# Pairing a minibinder with the edge of an LpdD-like domain

The edge of a β-sheet poses a mixed chemical problem: its backbone needs hydrogen-bond partners, while its side chains present both oily and charged groups. Here the edge belongs to an LpdD-like chaperone-like domain-containing protein from Methanosarcinaceae, and a 70-residue minibinder lays a strand alongside it.

Target sequence: MIVIEIKKDVGRIQLLLKGESAGTDLFFVLSGGREHIGAVAMGIYDRESHRASASVISSPGHREDEIALRAARKVSAVTQSTIVFMVGIHVDNITVDEIREILKASEAMIDELIENLR

Starting binder: NSEEYNVTYRFEGFSPEDKKFGQEALNRVKERMRRHPDKPPYKGMGKILPAFEREVMKEVQRVKREKGLL

Co-folded model of the target and the binder:
């Protein structure tokens, strides 16, 4: 099994994005700080319509659902595969500036992942 | 700031010997896929799928043969 890993230091934490296969399906985890399950999204590619769709299940009050949903749709479209994308990022006493930097870095890491999967 | 996104690959379930050549083999397969996307076996592959893993493992054996280890 080949596992792709992408790491990025963002202030006082490190973000880690991991991806691997399970049969013909792909699994991704974006984590940082104190690990937990914040959101889990499933992306599904419909070969007849040539479109990817995504659904997300999340804990209330977390921004991880937005990240997971967008990532699942994008990665499913690029890979033309069924995928799961989990996001779990927690930082105690997080500031607005820290949230902004983590969101920016997460989107960039997902873009880097996509370039490595094309 | 090019080092911000540290991308690595791990080769789980590969033998210890095969892991030594995993990155070189992976790079070769990715380059051939980029150059020849419509040529078998790459057509319909190219997304960290079991077919890609099989091609990388085959390439590990080629690298080992080139180095006289087989």
């Amino acid at each position: 099994m080949i596992v792709i890993e992408i790491k990025k230091d963002v202030g006082r934490i490190q973000l880690l994005l991991k991806g691997e296969s399970a049969g013909t399906d792909l699994f991704f985890v974006l984590s940082g700080g104190r690990e937990h399950i914040g959101a889990v999204a499933m992306g599904i590619y419909d070969r007849e319509s040539h479109r990817a769709s995504a659904s997300v299940i999340s804990s209330p009050g977390h921004r991880e659902d937005e990240i997971a949903l967008r990532a699942a749709r994008k990665v499913s479209a690029v890979t033309q595969s069924t995928i799961v994308f989990m996001v779990g990022i927690h930082v105690d006493n997080i500031t607005v500036d820290e949230i902004r930097e983590i969101l920016k870095a997460s989107e960039a890491m997902i873009d880097e992942l996509i370039e490595n999967l094309r | 700031n090019s080092e911000e996104y540290n991308v690595t690959y791990r080769f789980e379930g590969f033998s210890p010997e095969d892991k030594k050549f995993g990155q070189e083999a992976l790079n070769r397969v990715k380059e051939r896929m980029r150059r020849h996307p419509d040529k078998p076996p790459y057509k319909g592959m190219g997304k960290i799928l079991p077919a890609f893993e099989r091609e990388v493992m085959k390439e590990v054996q080629r690298v080992k043969r080139e180095k006289g280890l087989l």

The structures are computed, and every verdict on binding is a prediction from a modeled interface, not a measurement. Each trial makes one or more swaps in the incumbent, the best design so far, and is compared with it. Swaps carry forward only when predicted binding improves.

## Trial 1: F11W/G46E

Binder F11 rests on target I2, and binder G46, in a loop, grazes target L117. What happens with a larger ring at 11 and an acid at 46?

Prediction: Predicted binding is weaker, and no reliable pose emerges. The ring may crowd I2, or the loop may miss glycine's flexibility.

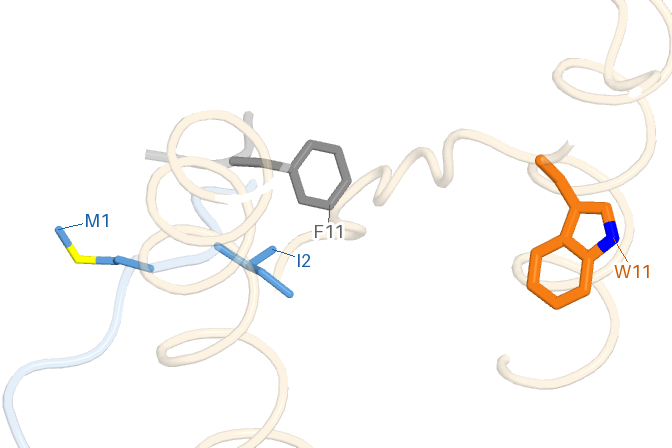
F11W overlaid on the earlier pose, with the old side chain gray, the new one orange, and target M1 and I2 blue. The close-ups each come from a single predicted structure, whose polar contacts are dashed; the text counts only contacts that most of the models share.

## Trial 2: G46K

Binder G46 only brushes target L117. What does a long, positive lysine do there?

Prediction: Binding is predicted to be much weaker. The binder's placement is uncertain, but this loop, as it stands, may accommodate a side chain poorly.

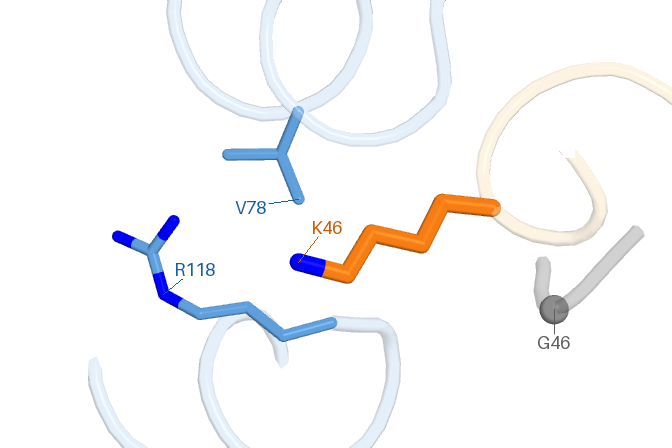
G46K overlaid on the earlier pose, with target V78 and R118.

## Trial 3: E53I

E53, on the binder's second helix, lies against target M1 and I2. How does isoleucine fare beside these nonpolar residues?

Prediction: It gives weaker predicted binding, with no dependable pose. M1 also carries the chain's amino terminus, which may favor a polar partner.

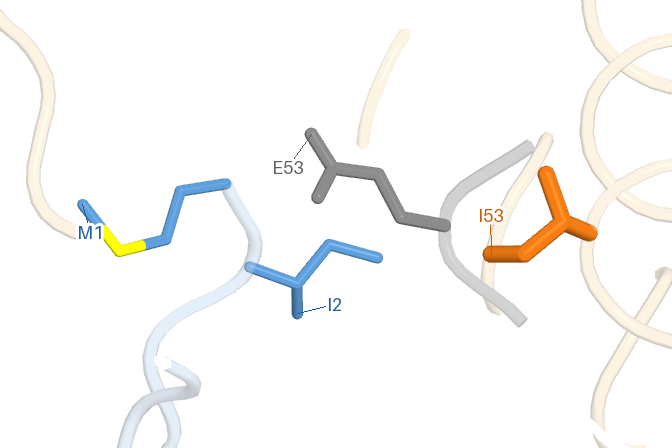
E53I overlaid on the earlier pose, with target M1 and I2.

## Trial 4: Y5V/V7I/E12A

Binder Y5 covers target K8, A108 and M109, and binder V7 meets target I4, I6 and E112. Binder E12 pairs with the backbone of target M1 and touches V3. What if 5 and 12 shrink while 7 grows?

Prediction: Predicted binding weakens, and the new contacts are uncertain. Losing tyrosine's broad surface is one possible cause among the three swaps.

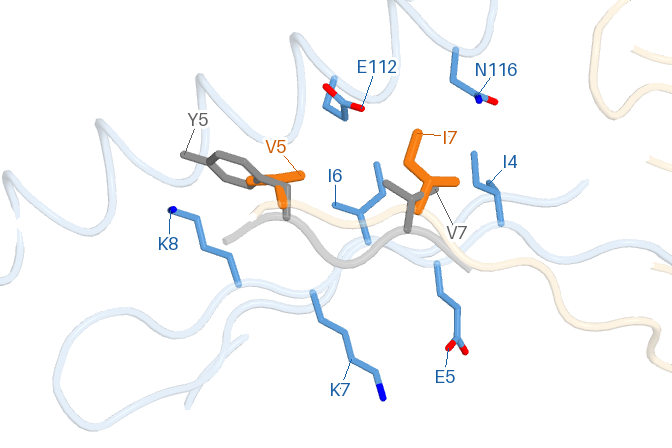
Y5V/V7I with target I4, I6, K8 and E112.

## Trial 5: E12I

Besides contacting target M1 and V3, binder E12 sits near the like charge of target E20. Does an uncharged isoleucine make a difference?

Prediction: Predicted binding is essentially unchanged, so E12 stays. Binder I12 keeps the backbone bond and leans on target M1, while binder R10 stops packing against target V3. Gains and losses may cancel.

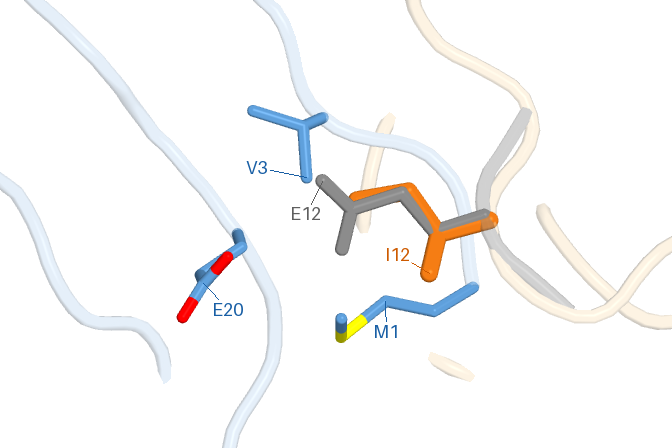
E12I with target M1, V3 and E20.

## Trial 6: T8V/P50K/E53Y

Binder T8 pairs with the backbone of target E5. In the binder's second helix, P50 touches target G23, and E53 touches target M1 and I2. What follows from replacing all three?

Prediction: The variant has weaker predicted binding and no trustworthy pose. Losing E53 may contribute, as in trial 3, though no swap is isolated.

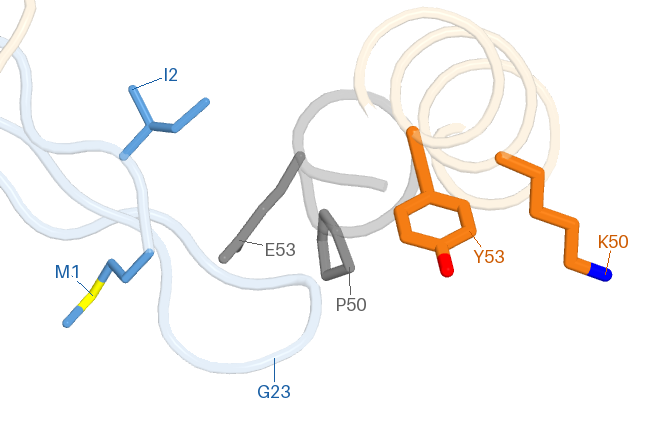
P50K/E53Y overlaid on the earlier pose, with target M1, I2 and G23.

## Trial 7: E12L/K47E

Binder E12 contacts target M1 and V3, while binder K47 skims target L117. What if an acid leaves the strand and another enters the loop?

Prediction: Predicted binding is far weaker, and the pose is unresolved. Since isoleucine is tolerated at 12, the charge reversal at 47 is the likelier cause.

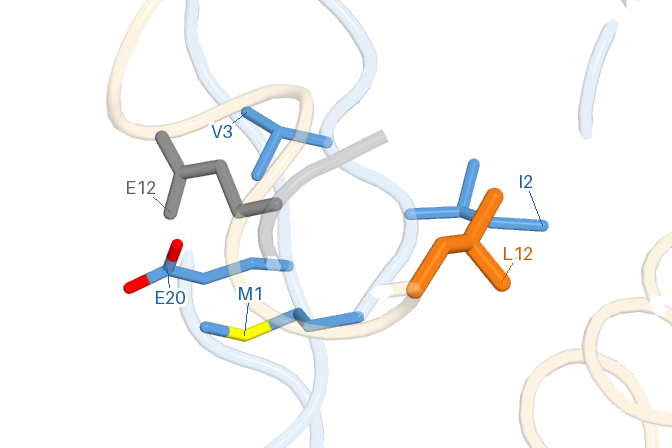
E12L overlaid on the earlier pose, with target M1, V3 and E20.

## Trial 8: N6R/F11N/E53V

Binder N6 pairs with the backbone of target K7, and binder F11 and E53 both touch target I2. How do arginine, asparagine and valine compare?

Prediction: Together they make predicted binding weaker. With no clear pose, the loss of the ring at 11 and of the acid at 53 are only suspects.

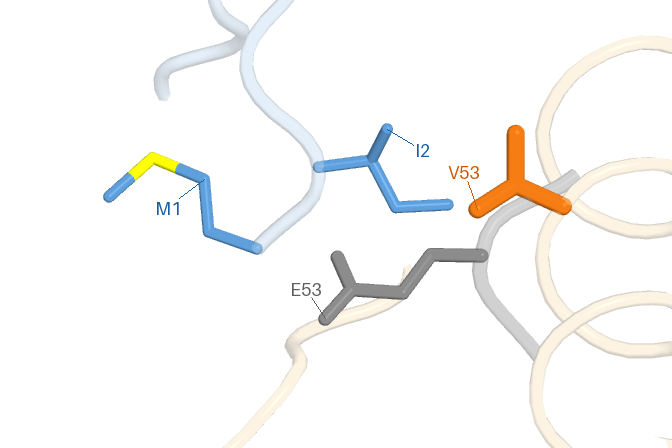
E53V overlaid on the earlier pose, with target M1 and I2.

## Trial 9: N6E

Binder N6 meets target K7 backbone to backbone. Does a negative side chain matter here?

Prediction: Predicted binding is stronger, and N6E joins the incumbent. The backbone bond persists and no salt bridge appears, so the contacts do not explain the gain. Longer-range attraction to target K7 and K8 may help.

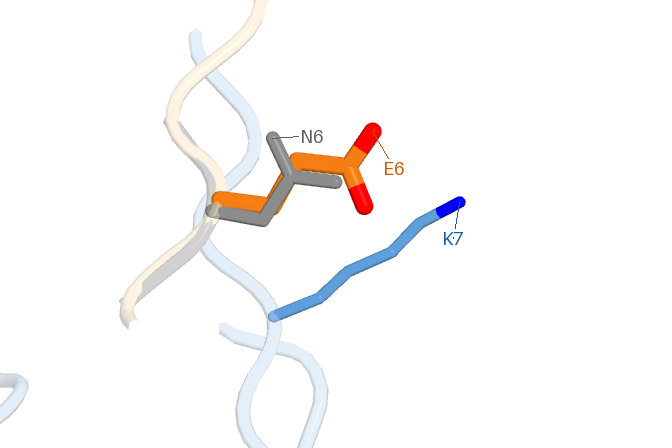
N6E with target K7.

## Trial 10: E6R/T8V

Binder E6 and T8 make backbone bonds to target K7 and E5. What comes of reversing the charge at 6 and removing the hydroxyl at 8?

Prediction: Binding is computed to be weaker. Both backbone bonds survive, and binder R6 lies against target K7 and forms a salt bridge with D9. Repulsion from K7, or the loss of threonine, may outweigh that bridge.

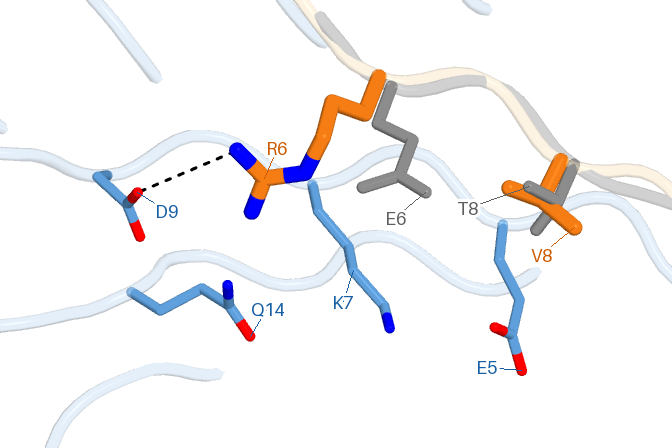
E6R/T8V with target E5, K7 and D9.

## Trial 11: Y9L/R10I

Binder Y9 touches target I2 and I4 and hydrogen-bonds to N116. Binder R10 pairs with target V3 and forms a salt bridge with E5. How does a more hydrophobic strand fare?

Prediction: Much weaker binding is predicted, without a settled pose. Neither new side chain can make those polar links, which may explain the drop.

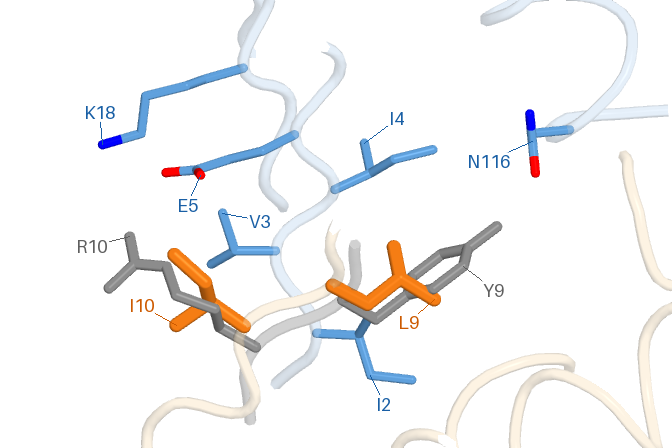
Y9L/R10I with target I2, I4, E5 and N116.

## Trial 12: G46K

In the incumbent carrying E6, binder G46 has no consistent target contact. What does lysine do in this setting?

Prediction: Predicted binding is again far weaker, with no reliable placement. The strand swap apparently does not help the loop accept lysine.

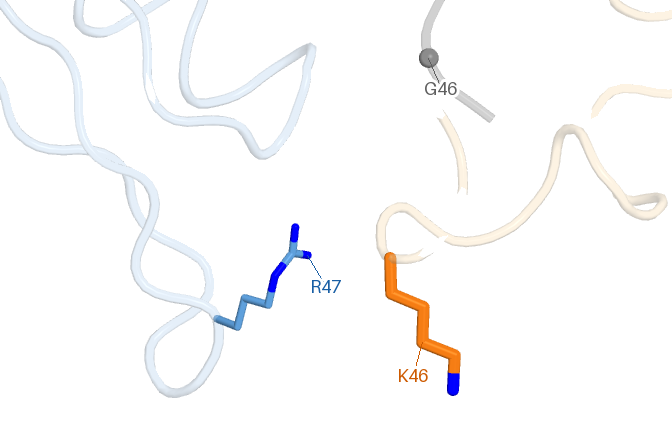
G46K overlaid on the earlier pose, with target R47.

## Trial 13: K47P/I48L

Binder K47 now touches target L117 and bonds to the backbone of R118, while binder I48 has no lasting contact. What do proline and leucine do to this loop?

Prediction: Predicted binding strengthens, and both swaps are kept. Binder P47 holds the L117 contact without the R118 bond, and binder L48 nestles among target I2, I4, L26, F28 and L117. Proline may set the loop's shape while leucine fills this hydrophobic patch, but their shares are unknown.

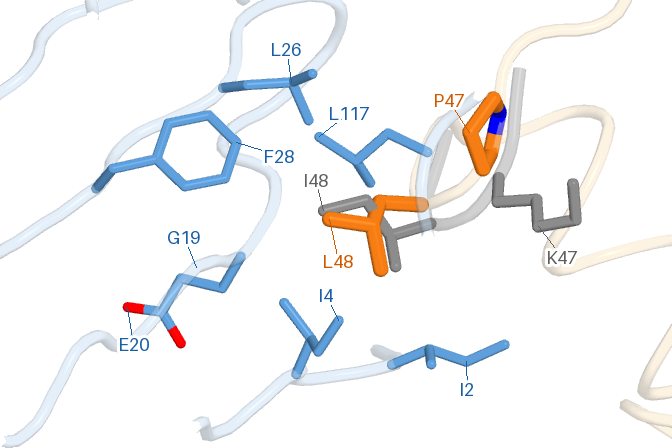
K47P/I48L with target I2, I4, L26, F28 and L117.

## Trial 14: Y5F/K30V/E53L

Binder Y5 lies on target I6, K8, A108 and M109. From the binder's helices, K30 and E53 hydrogen-bond to the backbones of target N116 and M1, respectively. What if all three lose their polar groups?

Prediction: The result is much weaker predicted binding and an uncertain pose. The likely cost is that valine and leucine side chains cannot supply those hydrogen bonds.

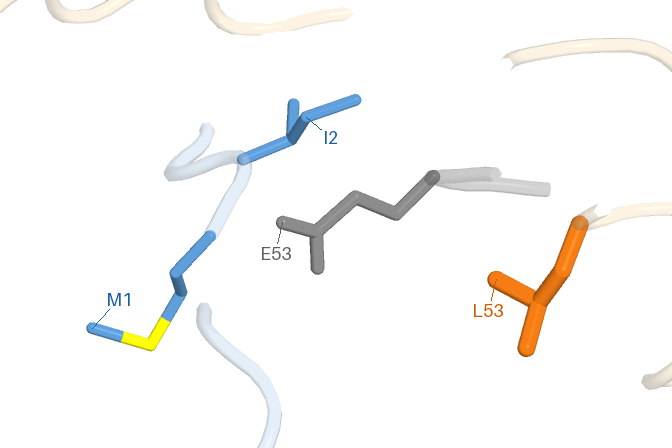
E53L overlaid on the earlier pose, with target M1 and I2.

## Trial 15: R10T/G46K

Binder R10 forms a salt bridge with target E5 but sits near positive K18, and binder G46 has no regular partner. What happens with threonine at 10 and lysine at 46?

Prediction: Predicted binding is far stronger, making this the incumbent. Binder T10 keeps only the backbone bond to target V3, while binder K46 bonds to the backbone of target V78 and touches T79. Binder K30 gains a bond to target N116, and binder L48 loses contact with target F28.

Lysine alone fares badly in the earlier loop, so P47 and L48 may now position it differently. R10T could also contribute.

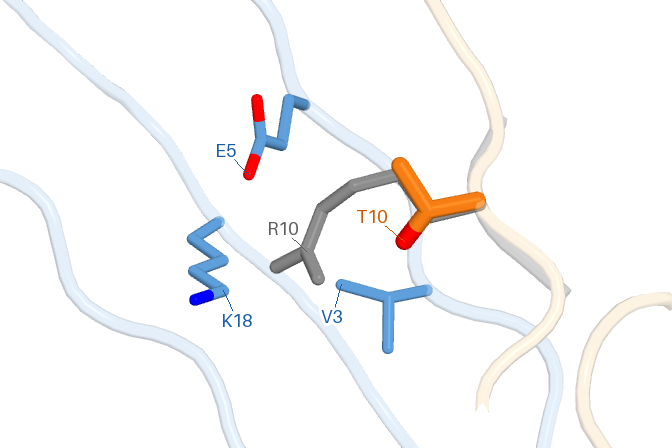
R10T with target V3, E5 and K18.

## Trial 16: V7W

Binder V7 sits against target I4, I6 and E112. How does tryptophan suit this spot?

Prediction: It leaves predicted binding much weaker. Binder W7 keeps those contacts and adds target N116, and binder Y9 gains target I2, but binder K46 loses its bond to target V78. The bulky ring may shift the binder out of its preferred position.

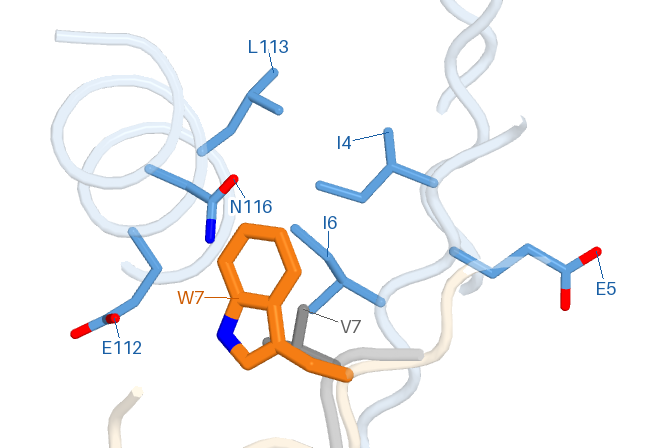
V7W with target I4, I6, E112 and N116.

## Trial 17: E4G/T10R/F14W

Binder E4 forms a salt bridge with target K8, binder T10 pairs with target V3, and binder F14 lightly contacts target M1 and I2. What if arginine returns to the strand, with glycine and tryptophan in the flanking loops?

Prediction: Stronger binding is predicted, and all three carry forward. Binder G4 gives up the bridge, but neighboring E3 gains a backbone hydrogen bond with target K8. Binder R10 bridges to target E5 again, and binder W14 and L26 settle against target I2. These additions plausibly outweigh the loss, though no single swap earns the credit.

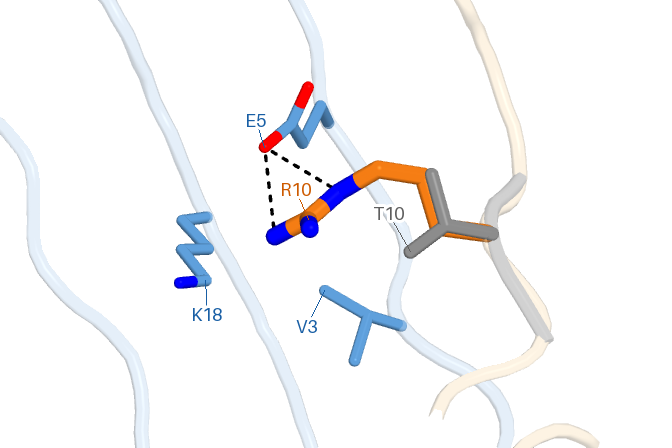
T10R with target V3, E5 and K18.

## Trial 18: E12L/L48F

Binder E12 contacts target M1 and V3 near E20, and binder L48 sits among target I2, I4, L26 and L117. What do leucine at 12 and a ring at 48 bring?

Prediction: Predicted binding becomes far weaker. Binder L12 keeps the strand contacts. Binder F48 gains a backbone hydrogen bond with target S21 but loses target L26, and binder K46 leaves target V78 and T79. The ring probably displaces the loop, although E12L may share the blame.

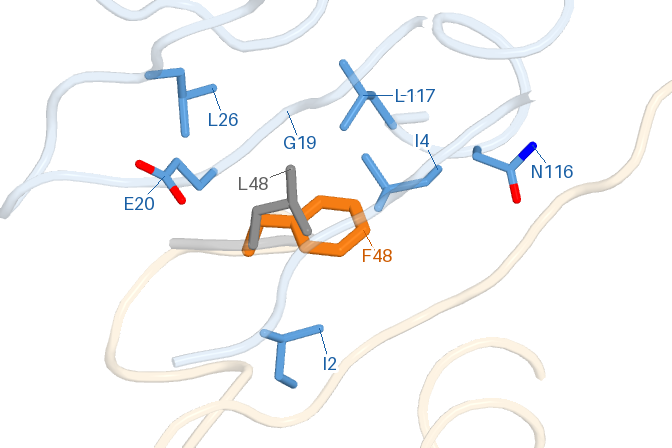
L48F with target I2, I4, L26 and L117.

## What does this target want from a binder?

The best design overall comes from trial 17 and carries E4G/N6E/F14W/G46K/K47P/I48L. Its modeled interface is confident, and its predicted binding is far stronger than the starting binder's.

Final binder: NSEGYEVTYRFEGWSPEDKKFGQEALNRVKERMRRHPDKPPYKGMKPLLPAFEREVMKEVQRVKREKGLL

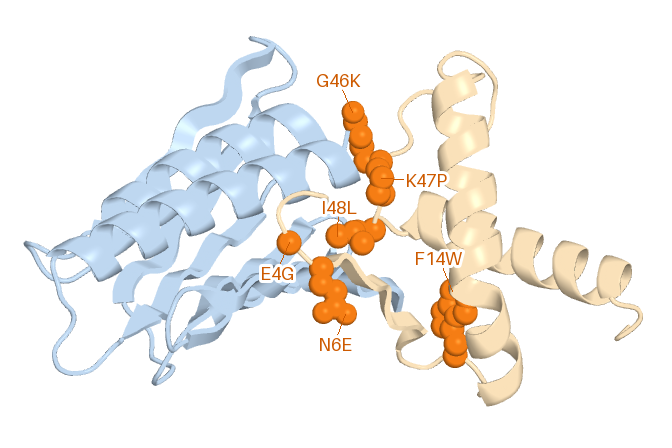
The final complex, with the target pale blue, the binder pale orange, and side chains that differ from the start as orange spheres.

The predictions favor a binder strand whose positions 6, 8, 10 and 12 pair with the backbones of target K7, E5, V3 and M1. An acid suits 6 and compact valine suits 7, while 10 works as arginine or threonine and 12 tolerates isoleucine. Binder aromatics cover the nearby nonpolar surface: Y5 on target A108 and M109, Y9 on target I4, and F11 and W14 on target I2.

Beyond the strand, the models favor binder P47 and L48 at the hydrophobic patch around target L117. They also favor polar side chains that reach the target's backbone: binder K30 to N116, E53 to M1, and K46 to V78, the last succeeding only in designs with P47 and L48.

The predictions argue against tryptophan at binder position 7 and hydrophobic replacements for E53. On the less certain evidence of combined swaps, they also disfavor phenylalanine at 48, an acid at 47, and stripping the polar groups from 9 and 10 together.